Reading a nanobody interface with a bacterial thioredoxin family protein

A phenylalanine stands out at this site on the target, a bacterial thioredoxin family protein. It sits in a loop and offers a binder both an aromatic ring to lean on and a backbone to hydrogen-bond with.

Target sequence: MKVEVLGPGCKNCDDLYSNVLKAVEQAGLTGKVQVEKVEDIDYFIKMGVFSTPALVIDGQIVSTSRVLSADEVVEAFQGHGIC

Starting nanobody: EVQLVESGGGLVQPGGSLRLSCAASRFPFSDNDMNWVRQAPGKGLEWVSEISPDGRTRQYPDSVKGRFTISRDNAKNTLYLQMNSLRPEDTAVYYCAAMLVIEEDGDEYARIYRGQGTLVTVSS

Folding the sequences together gives this model.
Amino acid sequence: MKVEVLGPGCKNCDDLYSNVLKAVEQAGLTGKVQVEKVEDIDYFIKMGVFSTPALVIDGQIVSTSRVLSADEVVEAFQGHGIC
Amino acid sequence: EVQLVESGGGLVQPGGSLRLSCAASRFPFSDNDMNWVRQAPGKGLEWVSEISPDGRTRQYPDSVKGRFTISRDNAKNTLYLQMNSLRPEDTAVYYCAAMLVIEEDGDEYARIYRGQGTLVTVSS
């Protein structure tokens, strides 16, 4: 499973990334998911993402313009059948 | 509110050239990376080029590299795309775009703004 945090390196993008890492630990998925931080606008265009921070799980946009809490990220993982 | 207005599109034969322009206003144009993106009929958006604020760094995908040249004139708040050796697959609506940081209730977000687009048709 690939989890991507999209954003140009703004504070809210870093906060979402941190919350995603916390959610991975809380869900017991450490070492089982690949978490990446993506800052390239060409990738945002390719994915159809026009507002950041954005959370993308296995190529599907889960949220945009939000800093999800770690609990909300765990819920997003559950929506993708991971835990 | 950010304003981006593209112009210069039209009908051109394969092998021809066009120069697109984008008039930018209501944001600090000279402080931001600028981009061209395009959308072919029935397709998703495709990134076409990026230019740094000072114009020193320019990037292109392999599909247009060597044929398209991005440039900017910060004194005129204008972005350009010189398109040479045009092919039928270059047919698309071309958009001028920027990713800008906005603040809302003490939070910072980044959003991609684009204009209405200008149509380029490459056909025999």
């Amino acid at each position: 499973m690939k989890v991507e945090v999209l954003g140009p390196g703004c504070k809210n993008c870093d906060d979402l990334y941190s919350n995603v890492l916390k959610a991975v630990e809380q869900a017991g998925l450490t070492g089982k998911v690949q978490v990446e931080k993506v800052e390239d606008i060409d990738y945002f265009i390719k994915m159809g993402v026009f507002s950041t921070p954005a959370l993308v799980i296995d190529g599907q946009i889960v949220s945009t313009s939000r800093v999800l809490s770690a609990d909300e990220v765990v819920e997003a993982f559950q929506g993708h059948g991971i835990c | 509110e950010v304003q981006l207005v593209e112009s210069g599109g039209g009908l051109v034969q394969p092998g021809g050239s066009l120069r697109l322009s984008c008039a930018a206003s209501r944001f600090p144009f000279s402080d931001n990376d600028m981009n061209w993106v395009r959308q072919a009929p029935g397709k998703g958006l495709e990134w076409v080029s990026e230019i740094s604020p000072d114009g020193r760094t320019r990037q292109y995908p392999d599909s247009v590299k060597g044929r398209f040249t991005i440039s900017r004139d910060n004194a005129k708040n204008t972005l350009y795309l010189q398109m040479n050796s045009l092919r039928p697959e270059d047919t698309a609506v071309y958009y001028c775009a920027a990713m800008l940081v906005i603040e809302e209730d003490g939070d910072e977000y980044a959003r991609i703004y684009r204009g209405q687009g200008t149509l380029v048709t490459v056909s025999s």

All structures and binding changes here are computed, not measured. Numbering runs sequentially along each chain instead of following an antibody scheme.

At the start, the nanobody's framework residues Val37, Leu45 and Trp47 cover target Asp42, Ile45 and Phe50. Its third binding loop, CDR3, adds side-chain contacts and pairs its backbone with target Phe50 and Thr52. Every mutation is in the nanobody, and each variant is built on and compared with the best design so far, called the reference.

Variant 1. Glu50Asn/Ala110Leu changes a CDR2 glutamate that grazes target Ile41 and a CDR3 alanine that rests on target Pro8 and hydrogen-bonds through its backbone to Thr52. When modeled, the pair appears to impair binding severely. No reliable bound arrangement emerges. Leucine may be too large for a spot where the two backbones meet, though the mutations cannot be judged separately.

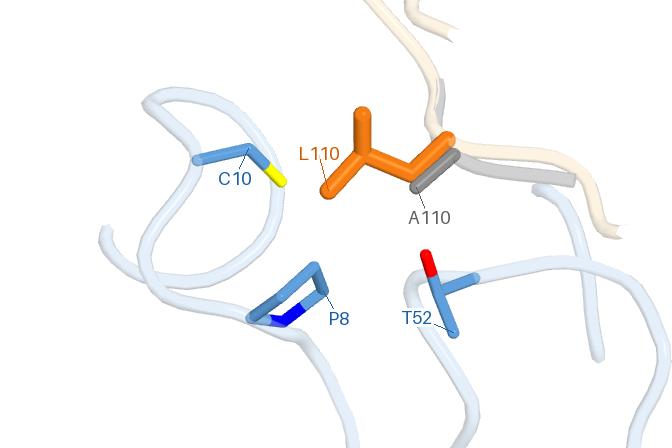
Ala110Leu beside target Pro8, Cys10 and Thr52, with the old side chain in gray, the new one in orange and target residues in blue. Only one of the repeated predictions is pictured each time, with dashes for its possible hydrogen bonds; a bond that most other predictions lack is treated as absent in the text.

Variant 2. Glu108Trp/Ala110Tyr replaces the same alanine along with a CDR3 glutamate whose backbone hydrogen-bonds to target Asn12. For this binder, predicted association is strongly disfavored relative to the reference. Again the nanobody cannot be placed with confidence. Both variants enlarge Ala110, which suggests that there is little room beside target Thr52.

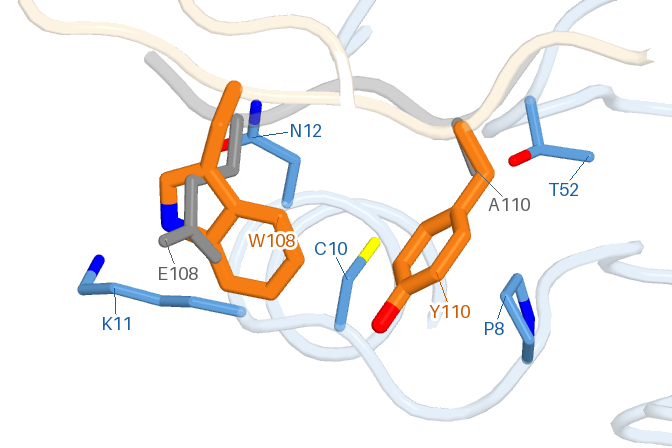
Glu108Trp/Ala110Tyr with target Pro8, Cys10, Lys11, Asn12 and Thr52.

Variant 3. Asp33Asn removes the charge from a CDR1 residue that has no consistent contact with the target. The prediction classifies this mutant as roughly affinity-neutral, and the reference stays. Asparagine finds no lasting partner either, which probably explains why the swap matters so little.

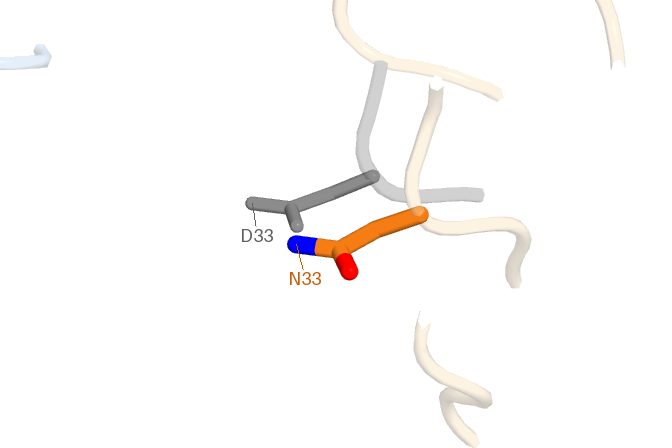
Asp33Asn, with no target residue near enough to draw.

Variant 4. Glu108Trp/Ile112Met alters two CDR3 positions. Glu108 has its backbone bond to target Asn12, while Ile112 lies against target Ile41, Ile45 and Phe50 and pairs with the Phe50 backbone. The computed verdict is a gain, and this becomes the reference. Met112 keeps the Ile45 and Phe50 contacts and the backbone bond, Trp108 only brushes target Pro8 and Cys10, and binder Glu50 now meets target Lys46. Flexible methionine may fit the hydrophobic patch more easily than branched isoleucine, but either mutation could be responsible.

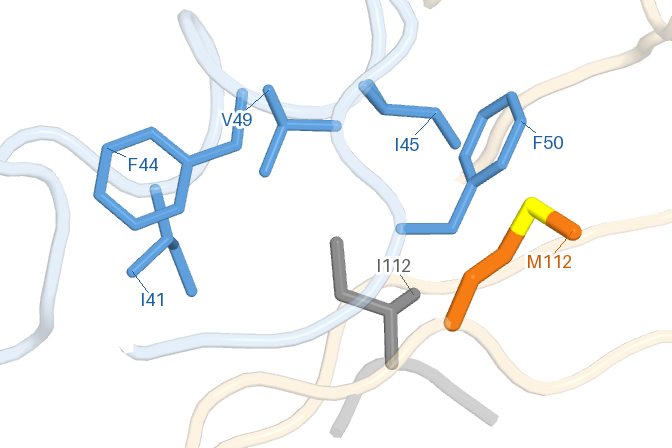
Ile112Met among target Ile41, Phe44, Ile45, Val49 and Phe50.

Variant 5. Met99Tyr/Met112Val replaces two CDR3 methionines. Met99 touches target Ile41, Phe44, Ile45 and Phe50, and Met112 shares the last two. Modeling suggests that the binder loses a great deal of affinity. There is no dependable complex to inspect, but a rigid ring and a short branched side chain may be unable to follow the surface that the two flexible chains cover.

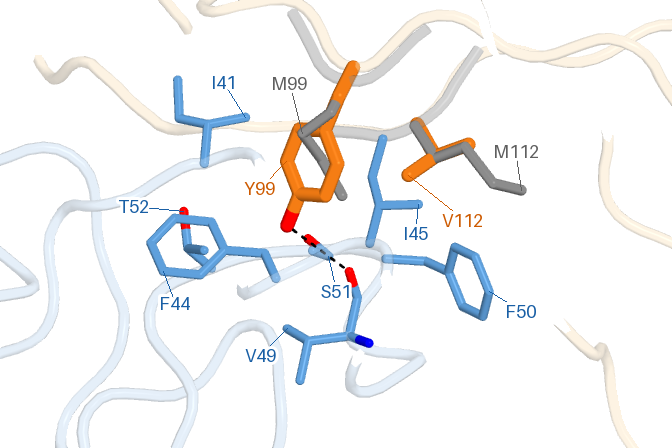
Met99Tyr/Met112Val with target Ile41, Phe44, Ile45 and the stretch from Val49 to Thr52.

Variant 6. Asp107Thr changes a CDR3 aspartate that nestles against target Lys11 and Asn12, hydrogen-bonding to both backbones and to the Asn12 side chain. This variant is predicted to engage the target less strongly than the reference does. Threonine holds none of those contacts steadily. A carboxylate is well suited to accepting bonds from neighboring backbone NH groups, and a single hydroxyl is probably a poor substitute.

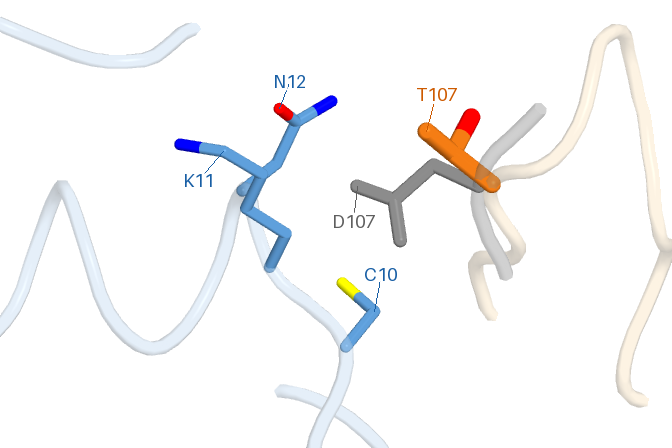
Asp107Thr next to target Cys10, Lys11 and Asn12.

Variant 7. Tyr109Val shrinks a CDR3 residue that hydrogen-bonds to target Asn12 and leans on Pro53. In the model, it appears to enhance binding greatly, and it joins the reference. Valine makes only glancing contact with target Pro8, Ser51 and Thr52, so its own contacts do not explain the gain. Binder Asp107 now also reaches target Cys10, hinting that removing the ring lets the loop settle more closely.

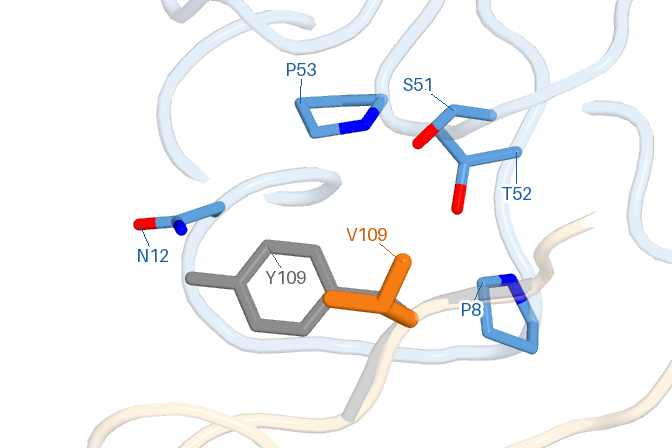
Tyr109Val with target Pro8, Asn12, Ser51, Thr52 and Pro53.

Variant 8. Asp107Gln puts a longer, neutral side chain in place of the aspartate, which now spans target Cys10, Lys11 and Asn12. Computed association is heavily disfavored relative to the reference. Glutamine still touches Asn12 and bonds to its backbone but loses the rest of the network, and a new hydrogen bond from binder Arg111 to target Ser51 does not compensate. As with threonine, the likely problem is the loss of a compact, charged acceptor.

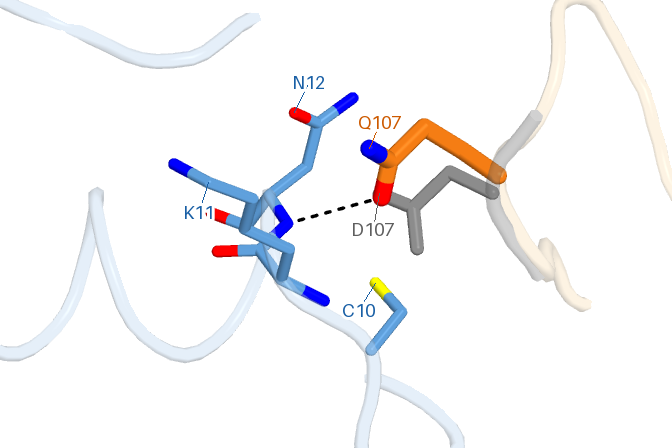
Asp107Gln beside target Cys10, Lys11 and Asn12.

Variant 9. Asp107Thr/Met112Ile changes that same aspartate and returns isoleucine to the position touching target Ile45 and Phe50. This mutant's predicted classification is strongly affinity-reducing. Ile112 retains methionine's partners and backbone bond, whereas Thr107 merely skims target Cys10, Lys11 and Asn12. Given variant 6, the missing aspartate bonds are the likelier cause, although isoleucine may contribute.

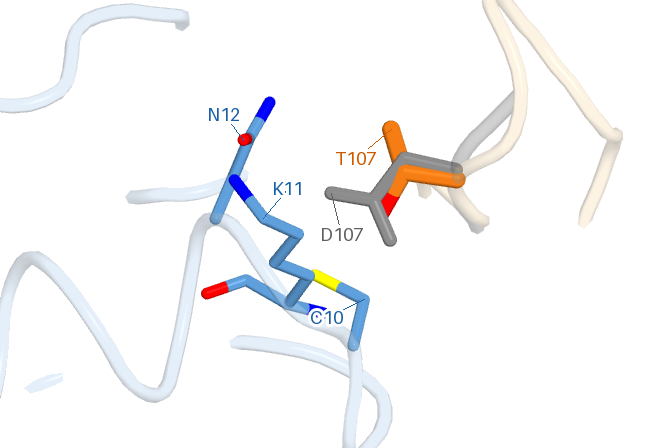
Asp107Thr with target Cys10, Lys11 and Asn12.

Variant 10. Met99Leu/Val109Tyr replaces the methionine on target Ile41, Phe44, Ile45 and Phe50, plus the valine lightly touching Pro8, Ser51 and Thr52. The modeled verdict is a large loss. Leucine keeps methionine's partners, tyrosine regains target Asn12 and Pro53, and binder Glu50 no longer rests on target Lys46. Undoing variant 7 could account for the drop by itself, so this says little about leucine.

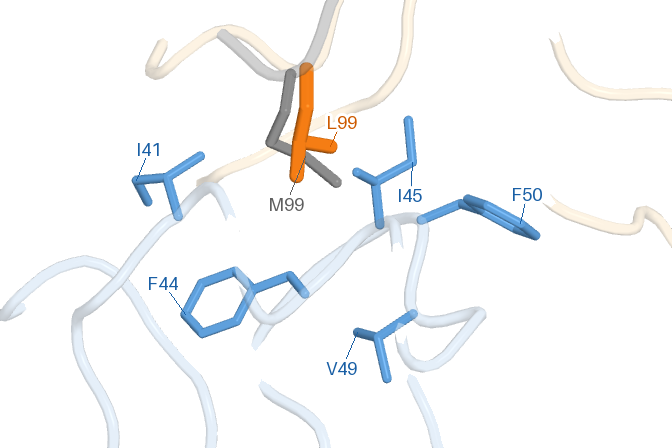
Met99Leu among target Ile41, Phe44, Ile45, Val49 and Phe50.

Variant 11. Asp107Trp/Met112Lys exchanges the aspartate bonded to target Lys11 and Asn12 and the methionine lying against Ile45 and Phe50. Modeling suggests that affinity falls sharply, and it yields no trustworthy bound structure. Both mutations are plausible culprits: tryptophan cannot accept hydrogen bonds as a carboxylate does, and lysine would bring a charge onto a hydrophobic surface.

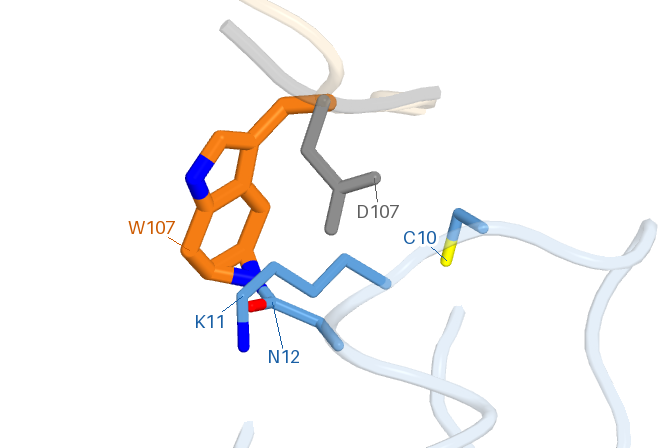
Asp107Trp near target Cys10, Lys11 and Asn12.

Variant 12. Asn35Tyr/Met112Leu changes a CDR1 asparagine touching target Ile45 and the methionine touching Ile45 and Phe50. The variant is expected to engage the target less strongly than the reference. Both new residues keep those contacts, and Tyr35 adds a hydrogen bond to target Asp42. However, binder Met99 loses contact with target Phe44, and binder Glu50 stops resting on target Lys46. The larger residue at 35 may be nudging the surfaces out of register.

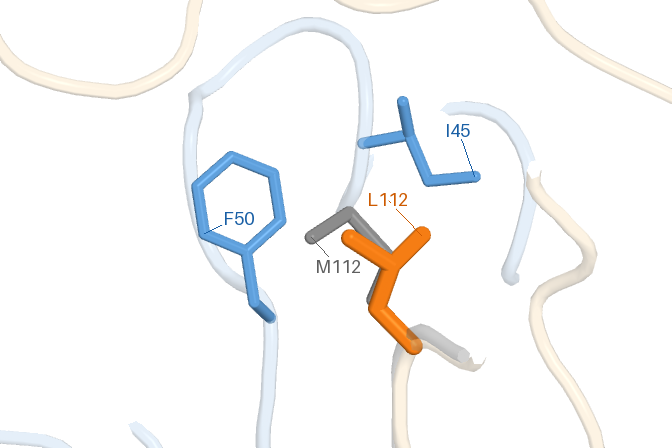
Met112Leu against target Ile45 and Phe50.

Variant 13. Asn35Gln/Met112Phe puts larger side chains at the same two positions around target Ile45 and Phe50. As modeled, it appears to impair binding severely. Gln35 bonds to target Asp42, and the Phe44 and Lys46 contacts disappear as in variant 12. Phe112 still touches Ile45 and Phe50, but its backbone bond to Phe50 is gone. The ring may hold the backbones apart, which would fit the deeper loss.

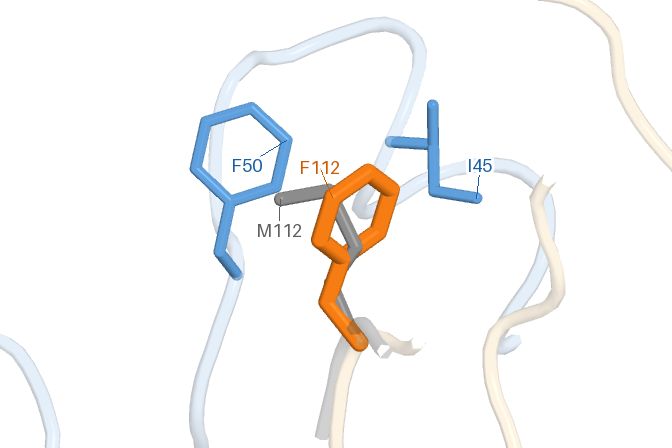
Met112Phe against target Ile45 and Phe50.

Variant 14. Asp33Arg/Glu50Asp changes two acidic binder residues that, in the current reference, both touch the similarly charged target Asp42. Glu50 also forms a salt bridge with target Lys46. Predicted association is favored over the reference, and both mutations are carried forward. Arg33 lies along target Asp42 and Tyr43, forming a salt bridge with the first and a hydrogen bond with the second, while Asp50 scarcely reaches Lys46. Turning repulsion into attraction at Asp42 probably outweighs the lost bridge, though each mutation's share is unknown.

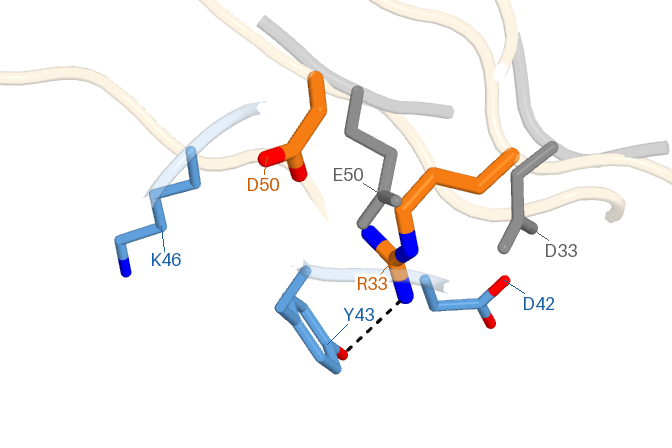
Asp33Arg/Glu50Asp with target Asp42, Tyr43 and Lys46.

Variant 15. Met99Ile puts a branched side chain where methionine spans target Ile41, Phe44, Ile45 and Phe50. The mutant is computed to be affinity-reducing. Isoleucine keeps the first three partners but misses Phe50, suggesting that this position needs enough reach to cross the whole patch.

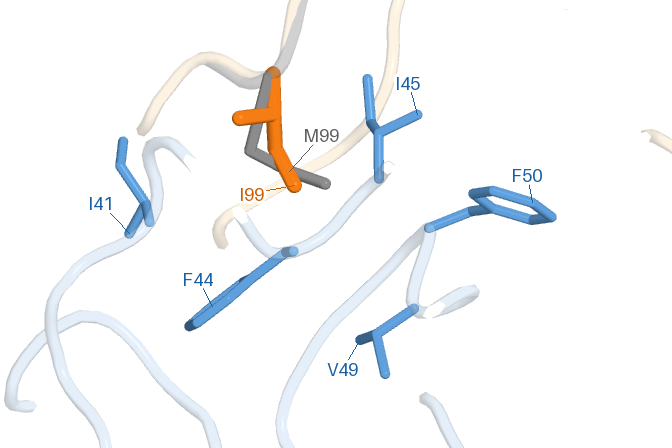
Met99Ile among target Ile41, Phe44, Ile45, Val49 and Phe50.

Variant 16. Trp108Pro removes a large ring that only grazes target Pro8 and Cys10. The predicted verdict is neutral, so tryptophan stays. Proline sits against Cys10. That such different residues fare about equally suggests that this side chain carries little of the interface.

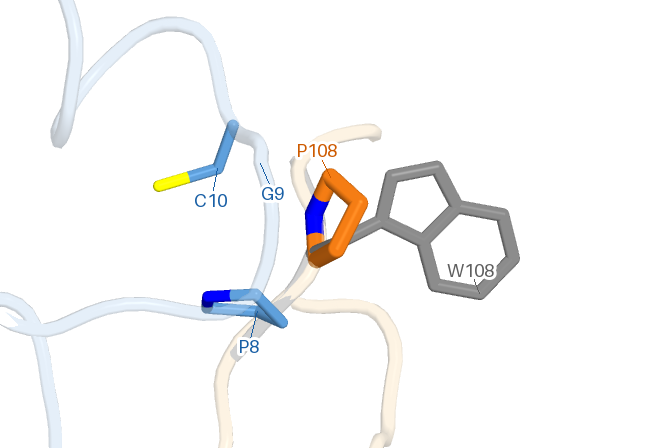
Trp108Pro beside target Pro8, Gly9 and Cys10.

Variant 17. Arg33Tyr/Val101Tyr replaces the arginine paired with target Asp42 and Tyr43 and a CDR3 valine touching target Pro8 and Ile41. Modeling suggests that the binder loses much of its affinity. Tyr33 keeps both neighbors and the Tyr43 hydrogen bond but cannot form the salt bridge. Tyr101 loses Ile41, and binder Ala110 sits less snugly on target Thr52. Lost charge pairing and crowding within CDR3 may both contribute.

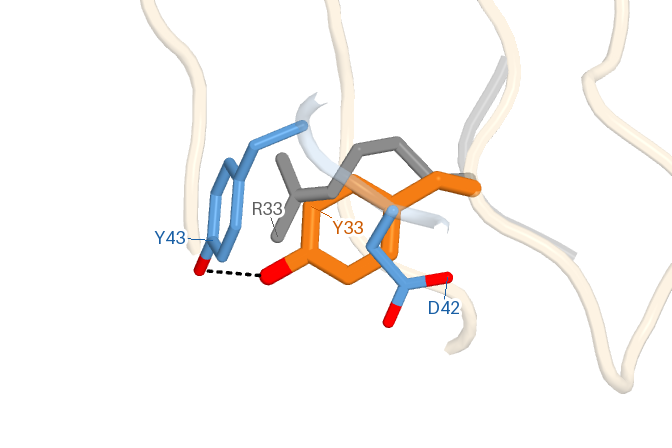
Arg33Tyr with target Asp42 and Tyr43.

The best design overall is variant 14, which carries Asp33Arg/Glu50Asp/Glu108Trp/Tyr109Val/Ile112Met. It is predicted to bind far better than the start, and its interface is modeled with confidence.

Final sequence: EVQLVESGGGLVQPGGSLRLSCAASRFPFSDNRMNWVRQAPGKGLEWVSDISPDGRTRQYPDSVKGRFTISRDNAKNTLYLQMNSLRPEDTAVYYCAAMLVIEEDGDWVARMYRGQGTLVTVSS

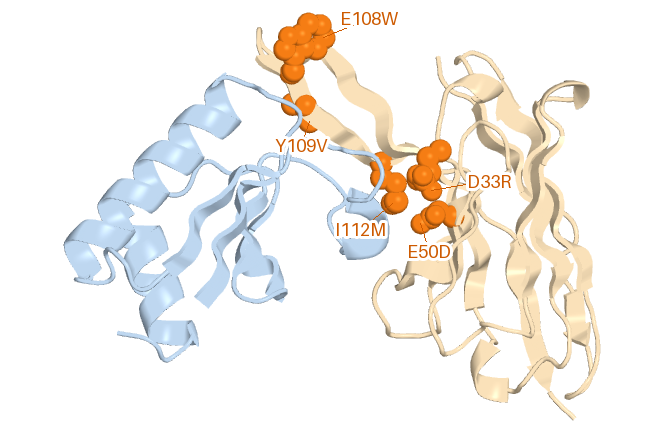
The whole final complex, with the target in pale blue, the binder in pale orange and side chains that differ from the start as orange spheres.

The predictions favor a binder that serves three parts of this target. The loop bearing target Cys10, Lys11 and Asn12 prefers aspartate at binder position 107 over threonine or glutamine. The hydrophobic patch of target Ile41, Phe44, Ile45 and Phe50 suits flexible methionines at 99 and 112, supported by binder Asn35, Leu45, Trp47 and Val101. Around target Asp42 and Tyr43, the favored combination is arginine at 33 with a short aspartate at 50, while binder Gln59 bonds to nearby target Lys46.

The predictions also favor keeping the backbone bonds from binder 110 and 112 to target Thr52 and Phe50, with alanine at 110 and a compact valine at 109. Position 108 looks tolerant. They argue against tyrosine at 109 and isoleucine at 99 and, less certainly because the mutations come in pairs, against extra bulk at 35, 101 or 110 and a ring or charge at 112. In these models, an added hydrogen bond is a poor trade when it comes with disruption of the contacts already in place.